The target is a haemin-degrading HemS/ChuX domain-containing protein from Burkholderiales.

Target sequence: MLTAALPTSGQAAGANAAPLDTCLLLDVDRTQELLSLCAHEGHPLILSGKWVQQQCGLATLQGPISGCAWGQGQLTLHIGSASLSWHEQQVSRTEWRRWREPLGLRHGLRLLDAAQEVALHIGAPLRSPHCEGALWRAWMDWIADIPVSLTHRHTA

Starting minibinder sequence: GITITLSKIDEDDYQYFRVIATKDGKPVPYKSKKGIFNAFIKVPKDKKVESVSVKEEISKETGKKIFVVTINFKDDPPKIVEFPEEDFQ

Folding the sequences together gives this model.
Amino acid sequence: MLTAALPTSGQAAGANAAPLDTCLLLDVDRTQELLSLCAHEGHPLILSGKWVQQQCGLATLQGPISGCAWGQGQLTLHIGSASLSWHEQQVSRTEWRRWREPLGLRHGLRLLDAAQEVALHIGAPLRSPHCEGALWRAWMDWIADIPVSLTHRHTA
Amino acid sequence: GITITLSKIDEDDYQYFRVIATKDGKPVPYKSKKGIFNAFIKVPKDKKVESVSVKEEISKETGKKIFVVTINFKDDPPKIVEFPEEDFQ
Repeated sequence: MLTAALPTSGQAAGANAAPLDTCLLLDVDRTQELLSLCAHEGHPLILSGKWVQQQCGLATLQGPISGCAWGQGQLTLHIGSASLSWHEQQVSRTEWRRWREPLGLRHGLRLLDAAQEVALHIGAPLRSPHCEGALWRAWMDWIADIPVSLTHRHTA
Repeated sequence: GITITLSKIDEDDYQYFRVIATKDGKPVPYKSKKGIFNAFIKVPKDKKVESVSVKEEISKETGKKIFVVTINFKDDPPKIVEFPEEDFQ
């Protein structure tokens, strides 16, 4: 189910509006773009889903990317000693999601397989004090073509 | 024409300036894959930013318009990032 993003009118009263649960469908390339940003900056990830359980034996896998390889539609990630790999053809849907949790607004990607089950969830660890980091949110906005987060505006 | 502004993002060790383009008051995406890292201009927090400017120039190499973003520091050389106009839709 797709829902509209927060208002884009430029008249927003800042970040005080209540966030809405949002789901957008993204092109398959957006996952590689996000992971490339994370790898370049050393930004930590939290991964979960079927592929993490099947390939790593873990409920979640967390940390910065220590190695990344892409070719011929195949992506392989190394996080610590763990390795996770998939082919883009195994992904039937790429969902960009924004939702509310008790600790605040969260953003992530969900890669669904042909059975429409979550093969991989890609998120970021919470930052102290219990909120999602501003850089992660800005990157998530970028890959969804959302022009700016109101909490990150700079008046120069 | 296209107007470039910057939106500041603060993190623990770094600050980032996200490049925002508008045309006729409406957002314009920056679509260049090589420019995805430039769309978030990374600055260490220990460098004190004095000013940020955007200037239009004509590239001597291509003859096409570019936007030149300059981040000036108090005690360090400036950081300069160029954005070809053609990369904005």

All structures and binding effects described here are computed predictions, not experimental findings.

With P27L/F40V, predicted binding comes out much weaker than for the starting design, which serves as the reference until a candidate improves on it. Binder loop residue P27 originally rests against target P147, while F40, on the third strand, meets target A138, W139 and W142. The candidate cannot be placed reliably on the target. Valine probably covers the tryptophans poorly, but the effects of the replacements cannot be separated.

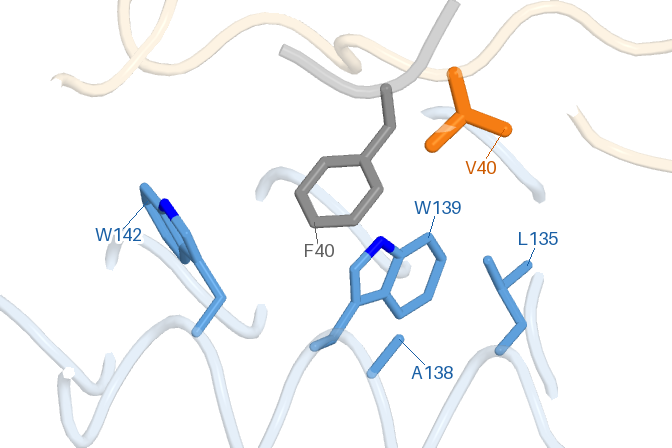
F40V beside target L135, A138, W139 and W142, with the old side chain gray, the new one orange and target residues blue. Each close-up shows one of several predicted models, with close polar atoms joined by dashes; some don't hold up in repeat predictions, and the text doesn't count them.

Against the target, the E11F form is predicted to perform far worse than the reference. On the binder's first strand, E11 forms a salt bridge with target R127, hydrogen-bonds to the backbone of A134 and L135, and leans against L135. Phenylalanine offers neither the charge nor the hydrogen-bond acceptors, which may be why no dependable complex emerges.

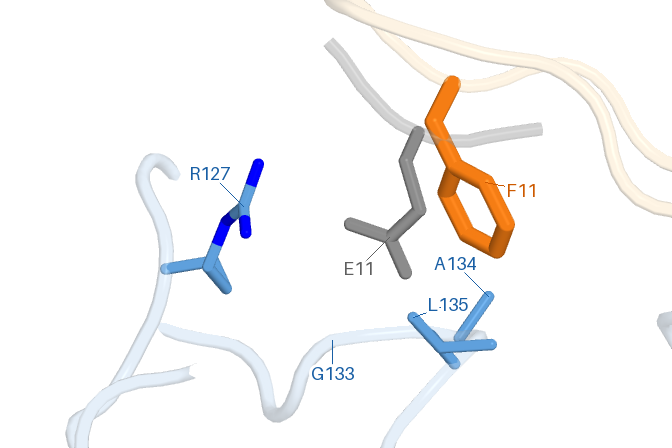
E11F laid onto the reference pose, with target R127, G133, A134 and L135.

Scoring I9G suggests much poorer binding to the target. Binder I9, also on the first strand, lies against the helical target residues A134 and A138, whereas the glycine candidate's placement is uncertain. Removing the side chain plausibly leaves these alanines uncovered and makes the strand more flexible.

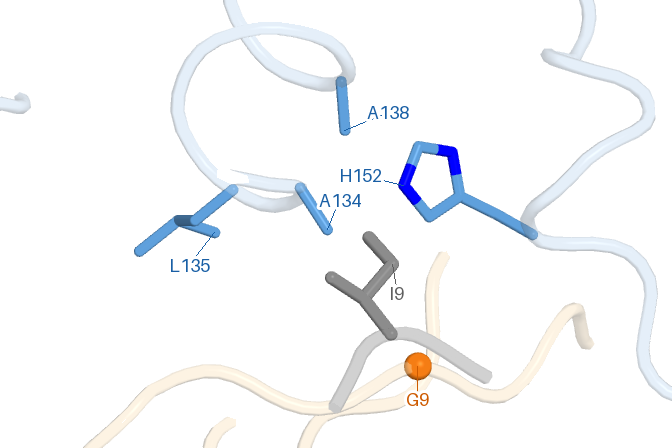
I9G laid onto the reference pose, with target A134, L135, A138 and H152.

With I9Y/I20H, modelled binding comes out weaker than for the reference. The binder's isoleucines supply aliphatic contacts, I9 to target A134 and A138, and second-strand I20 to target V148. The new contacts are unresolved. Tyrosine may be too bulky or histidine too polar, and either could account for the loss.

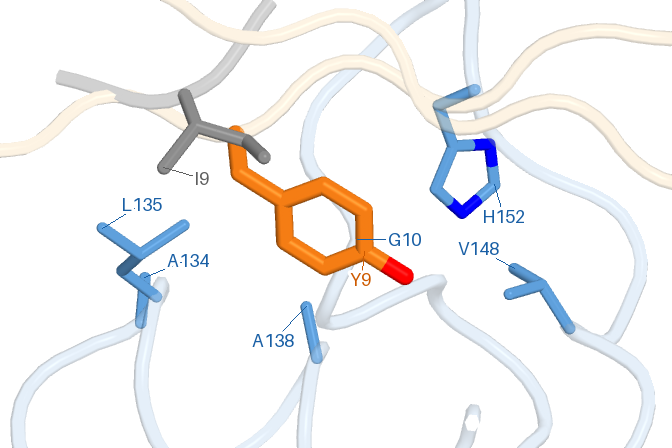
I9Y with target G10, A134, L135, A138, V148 and H152.

The L6P form is expected to perform worse against the target than the reference. Binder L6 only grazes target H154, so there is little direct contact to lose, yet the candidate has no well-defined binding mode. Proline lacks a backbone amide hydrogen and fits poorly in sheets, making distortion of the first strand a likely cause.

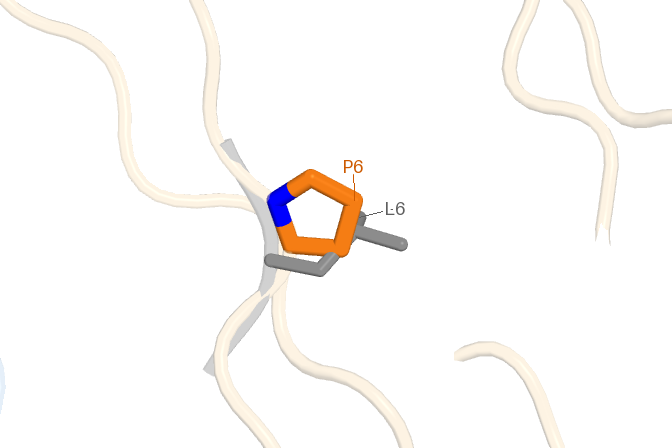
L6P, with no target residue near enough to be drawn.

Evaluating E11R/F40V predicts poorer binding to the target. Arginine puts a positive charge where binder E11 pairs with target R127, and valine removes the ring that meets target A138, W139 and W142. Both look unfavorable, although the resulting geometry is uncertain. The contacts do not explain why this pair costs less than E11F alone.

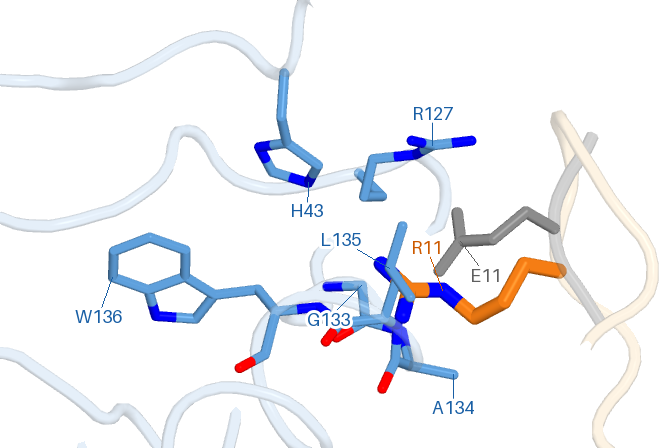
E11R laid onto the reference pose, with target H43, R127, G133, A134, L135 and W136.

With R18M, computed binding is weaker than for the reference. From the binder's second strand, R18 hydrogen-bonds to the backbone of target I146 and P147 and lies alongside the proline. The candidate yields no trustworthy arrangement. Methionine is long and flexible but its side chain donates no hydrogen bonds, suggesting that arginine's polar tip matters at this target loop.

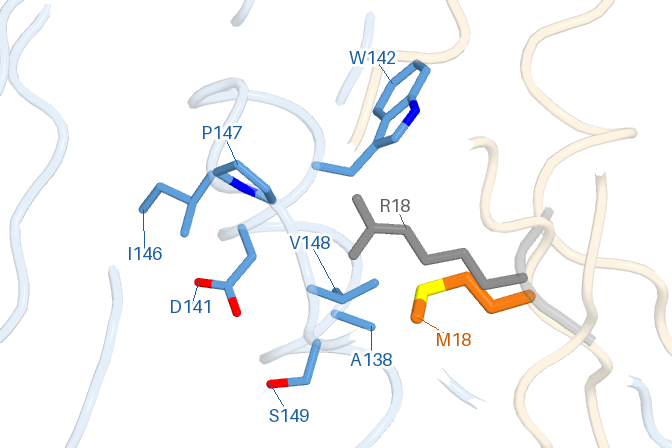
R18M with target A138, D141, W142, I146, P147, V148 and S149.

Against the target, the F37H form is predicted to perform on a par with the reference, and it is not retained. Binder loop residue F37 touches target S36, L37 and H40, whereas histidine keeps only H40. Binder P27, K31 and A39 also lose their respective contacts with target P147, D145 and W142. The contacts leave unexplained why this sparser interface does about as well.

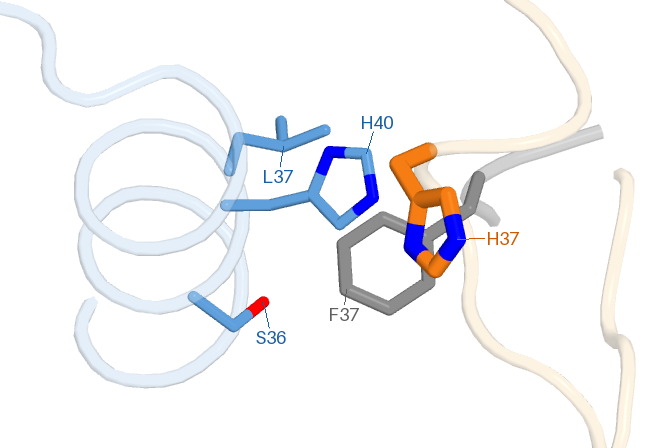
F37H with target S36, L37 and H40.

Scoring E11L suggests much poorer binding to the target. Leucine could in principle preserve a nonpolar contact with target L135, but it cannot reproduce glutamate's salt bridge to R127 or its hydrogen bonds to the target backbone, and no reliable complex results. Together with E11F, this implies that binder position 11 depends on the carboxylate.

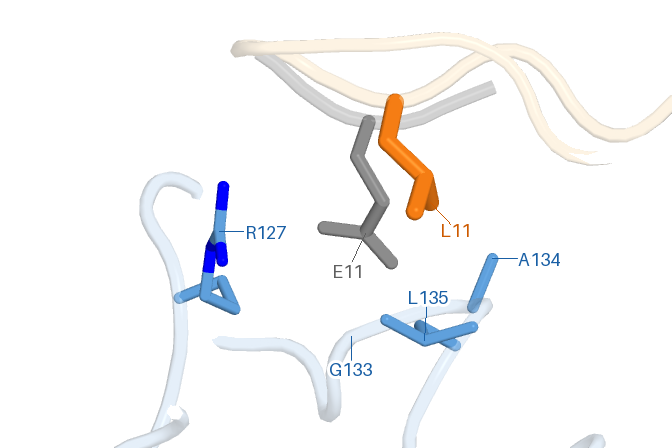
E11L laid onto the reference pose, with target R127, G133, A134 and L135.

With K8V/Y16F, predicted binding comes out weaker than for the reference. Binder K8, on the first strand, merely brushes target H152 and H154. Second-strand Y16 sits against target E41 and L135 and hydrogen-bonds to E41. Loss of its hydroxyl is a plausible cause, but the candidate's placement is unclear and K8V may contribute.

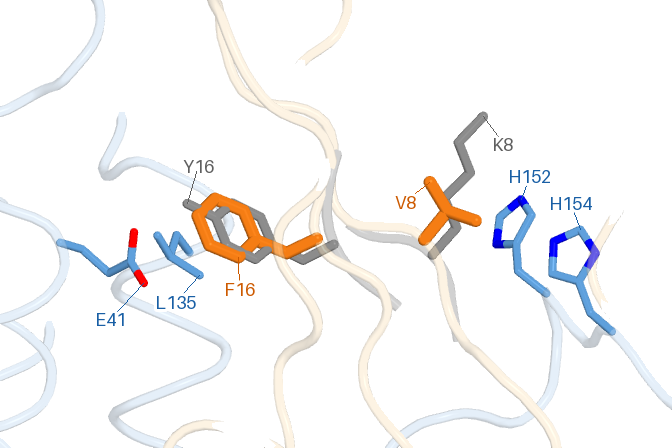
K8V/Y16F with target E41, L135, H152 and H154.

Against the target, the P27Q form is predicted to perform far better than the reference. Where the binder's proline touches only target P147, glutamine contacts both P147 and V148 and hydrogen-bonds to the V148 backbone. Binder T5 also gains contact with target R153. The longer, polar side chain seems well suited to a target loop whose backbone is available for hydrogen bonding. P27Q is carried forward in the new reference.

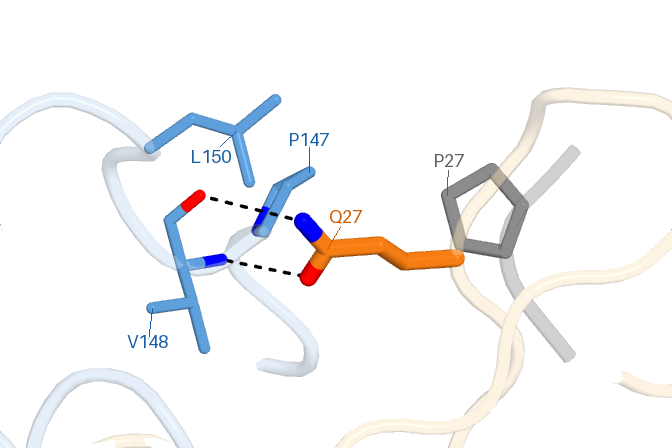
P27Q with target P147, V148 and L150.

Modelling K33P suggests poorer binding to the target. In the current reference, binder loop residue K33 forms a salt bridge with target D29, while proline makes no persistent contact. Binder P29 also loses target D145. New contacts from binder E11 to target A134 and from binder Y14 to target L135 apparently fail to offset the missing charge pair or a possible change in loop shape.

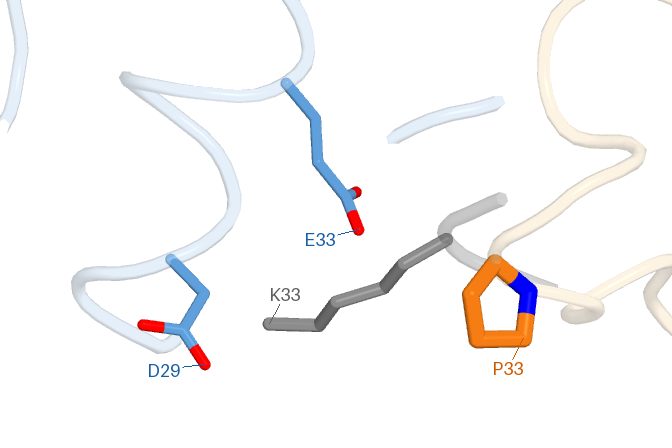
K33P with target D29 and E33.

With K8R/E11R, computed binding comes out much weaker than for the reference. Binder K8 has only a glancing contact with target H154, and arginine preserves its charge. E11R, however, reverses the charge facing target R127 and removes the acceptor for the A134 backbone. It is the likelier cause, although it is not isolated here and the bound geometry is unresolved.

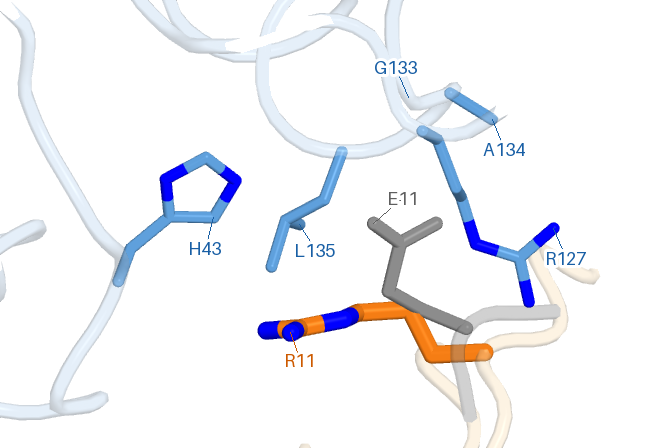
E11R laid onto the reference pose, with target H43, R127, G133, A134 and L135.

The I9V/S53D form is expected to perform better against the target than the reference. Binder V9 keeps isoleucine's contacts with target A134 and A138, consistent with a compact, branched side chain being sufficient there. Position 53, on the binder's fourth strand, has no lasting target contact as either serine or aspartate. The contacts therefore do not explain the gain, and neither replacement can be credited alone. Both join P27Q in the reference.

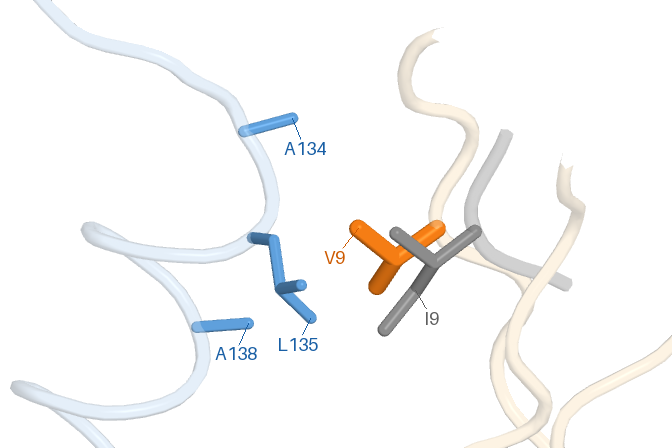
I9V with target A134, L135 and A138.

Scoring F40Y suggests much poorer binding to the target. Binder F40 nestles among target A138, W139 and W142, and adding a hydroxyl is enough to leave the complex poorly defined. This largely nonpolar site probably lacks the room or a hydrogen-bond partner for it. The losses in both F40V candidates are compatible with a close fit around phenylalanine, though each includes another replacement.

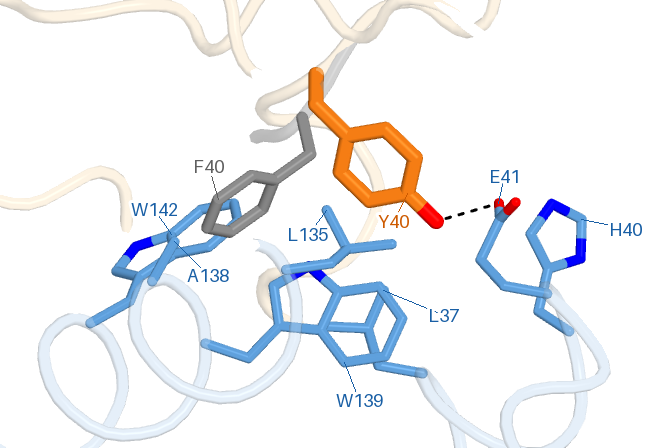
F40Y with target L37, H40, E41, L135, A138, W139 and W142.

With I36T, modelled binding comes out much weaker than for the reference. Binder loop residue I36 spans target E33, L37 and W142, but threonine reaches only W142. The smaller, more polar side chain appears unable to bridge these helical segments of the target.

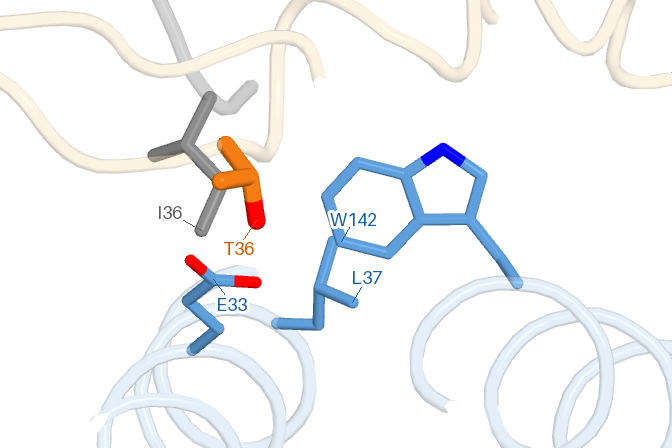
I36T with target E33, L37 and W142.

Against the target, the K31H form is predicted to perform better than the reference. Binder loop residue K31 forms a salt bridge with target D145 but also lies against the like-charged target R30. Histidine contacts target R30, E33 and W142 and hydrogen-bonds to E33 and D145, while binder Y30 gains a backbone hydrogen bond to target W142. A mostly neutral ring plausibly relieves the repulsion while still engaging the acidic residues. K31H is retained.

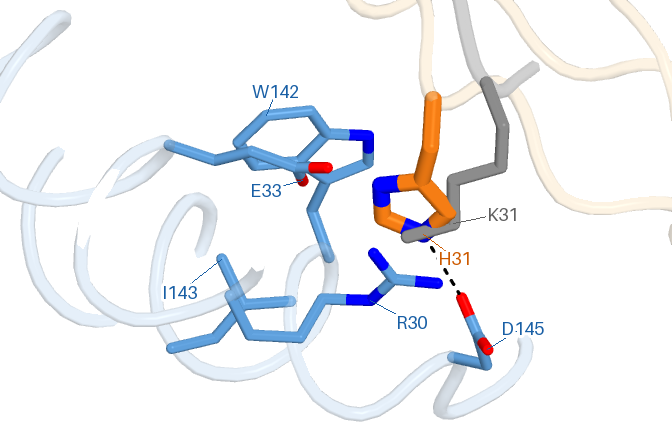
K31H with target R30, E33, W142, I143 and D145.

The best design overall carries I9V/P27Q/K31H/S53D. It is predicted to bind far better than the starting design, and its interface is modelled with confidence.

Final minibinder sequence: GITITLSKVDEDDYQYFRVIATKDGKQVPYHSKKGIFNAFIKVPKDKKVESVDVKEEISKETGKKIFVVTINFKDDPPKIVEFPEEDFQ

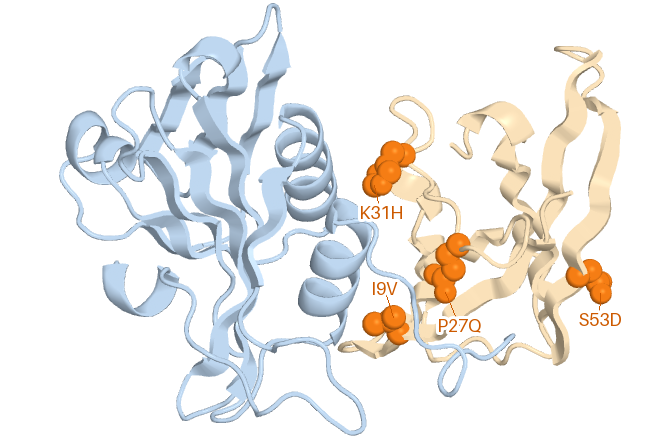
The whole final complex, with the target pale blue, the binder pale orange and the side chains that differ from the start as orange spheres.

For this target, the predictions favor a closely fitted nonpolar center. Binder F40 and I36 cover the surface around target L37 and W142, supported by A39, while a compact aliphatic residue such as V9 covers target A134 and A138, and I20 meets target V148. Binder position 37 is more tolerant, accepting phenylalanine or histidine.

Around this center, they favor specific polar partners. Binder E11 and D12 offer negative charge to target R127, with E11 also engaging the nearby backbone, and binder Y16 and K42 pair with target E41. Binder R18 and Q27 hydrogen-bond to the backbone of the target loop from I146 to V148, and H31 suits the mixed charges of target R30, E33 and D145. The predictions argue against hydrophobic or positive residues at binder position 11, glycine at 9, methionine at 18, threonine at 36, tyrosine and probably valine at 40, and proline at 6 or 33.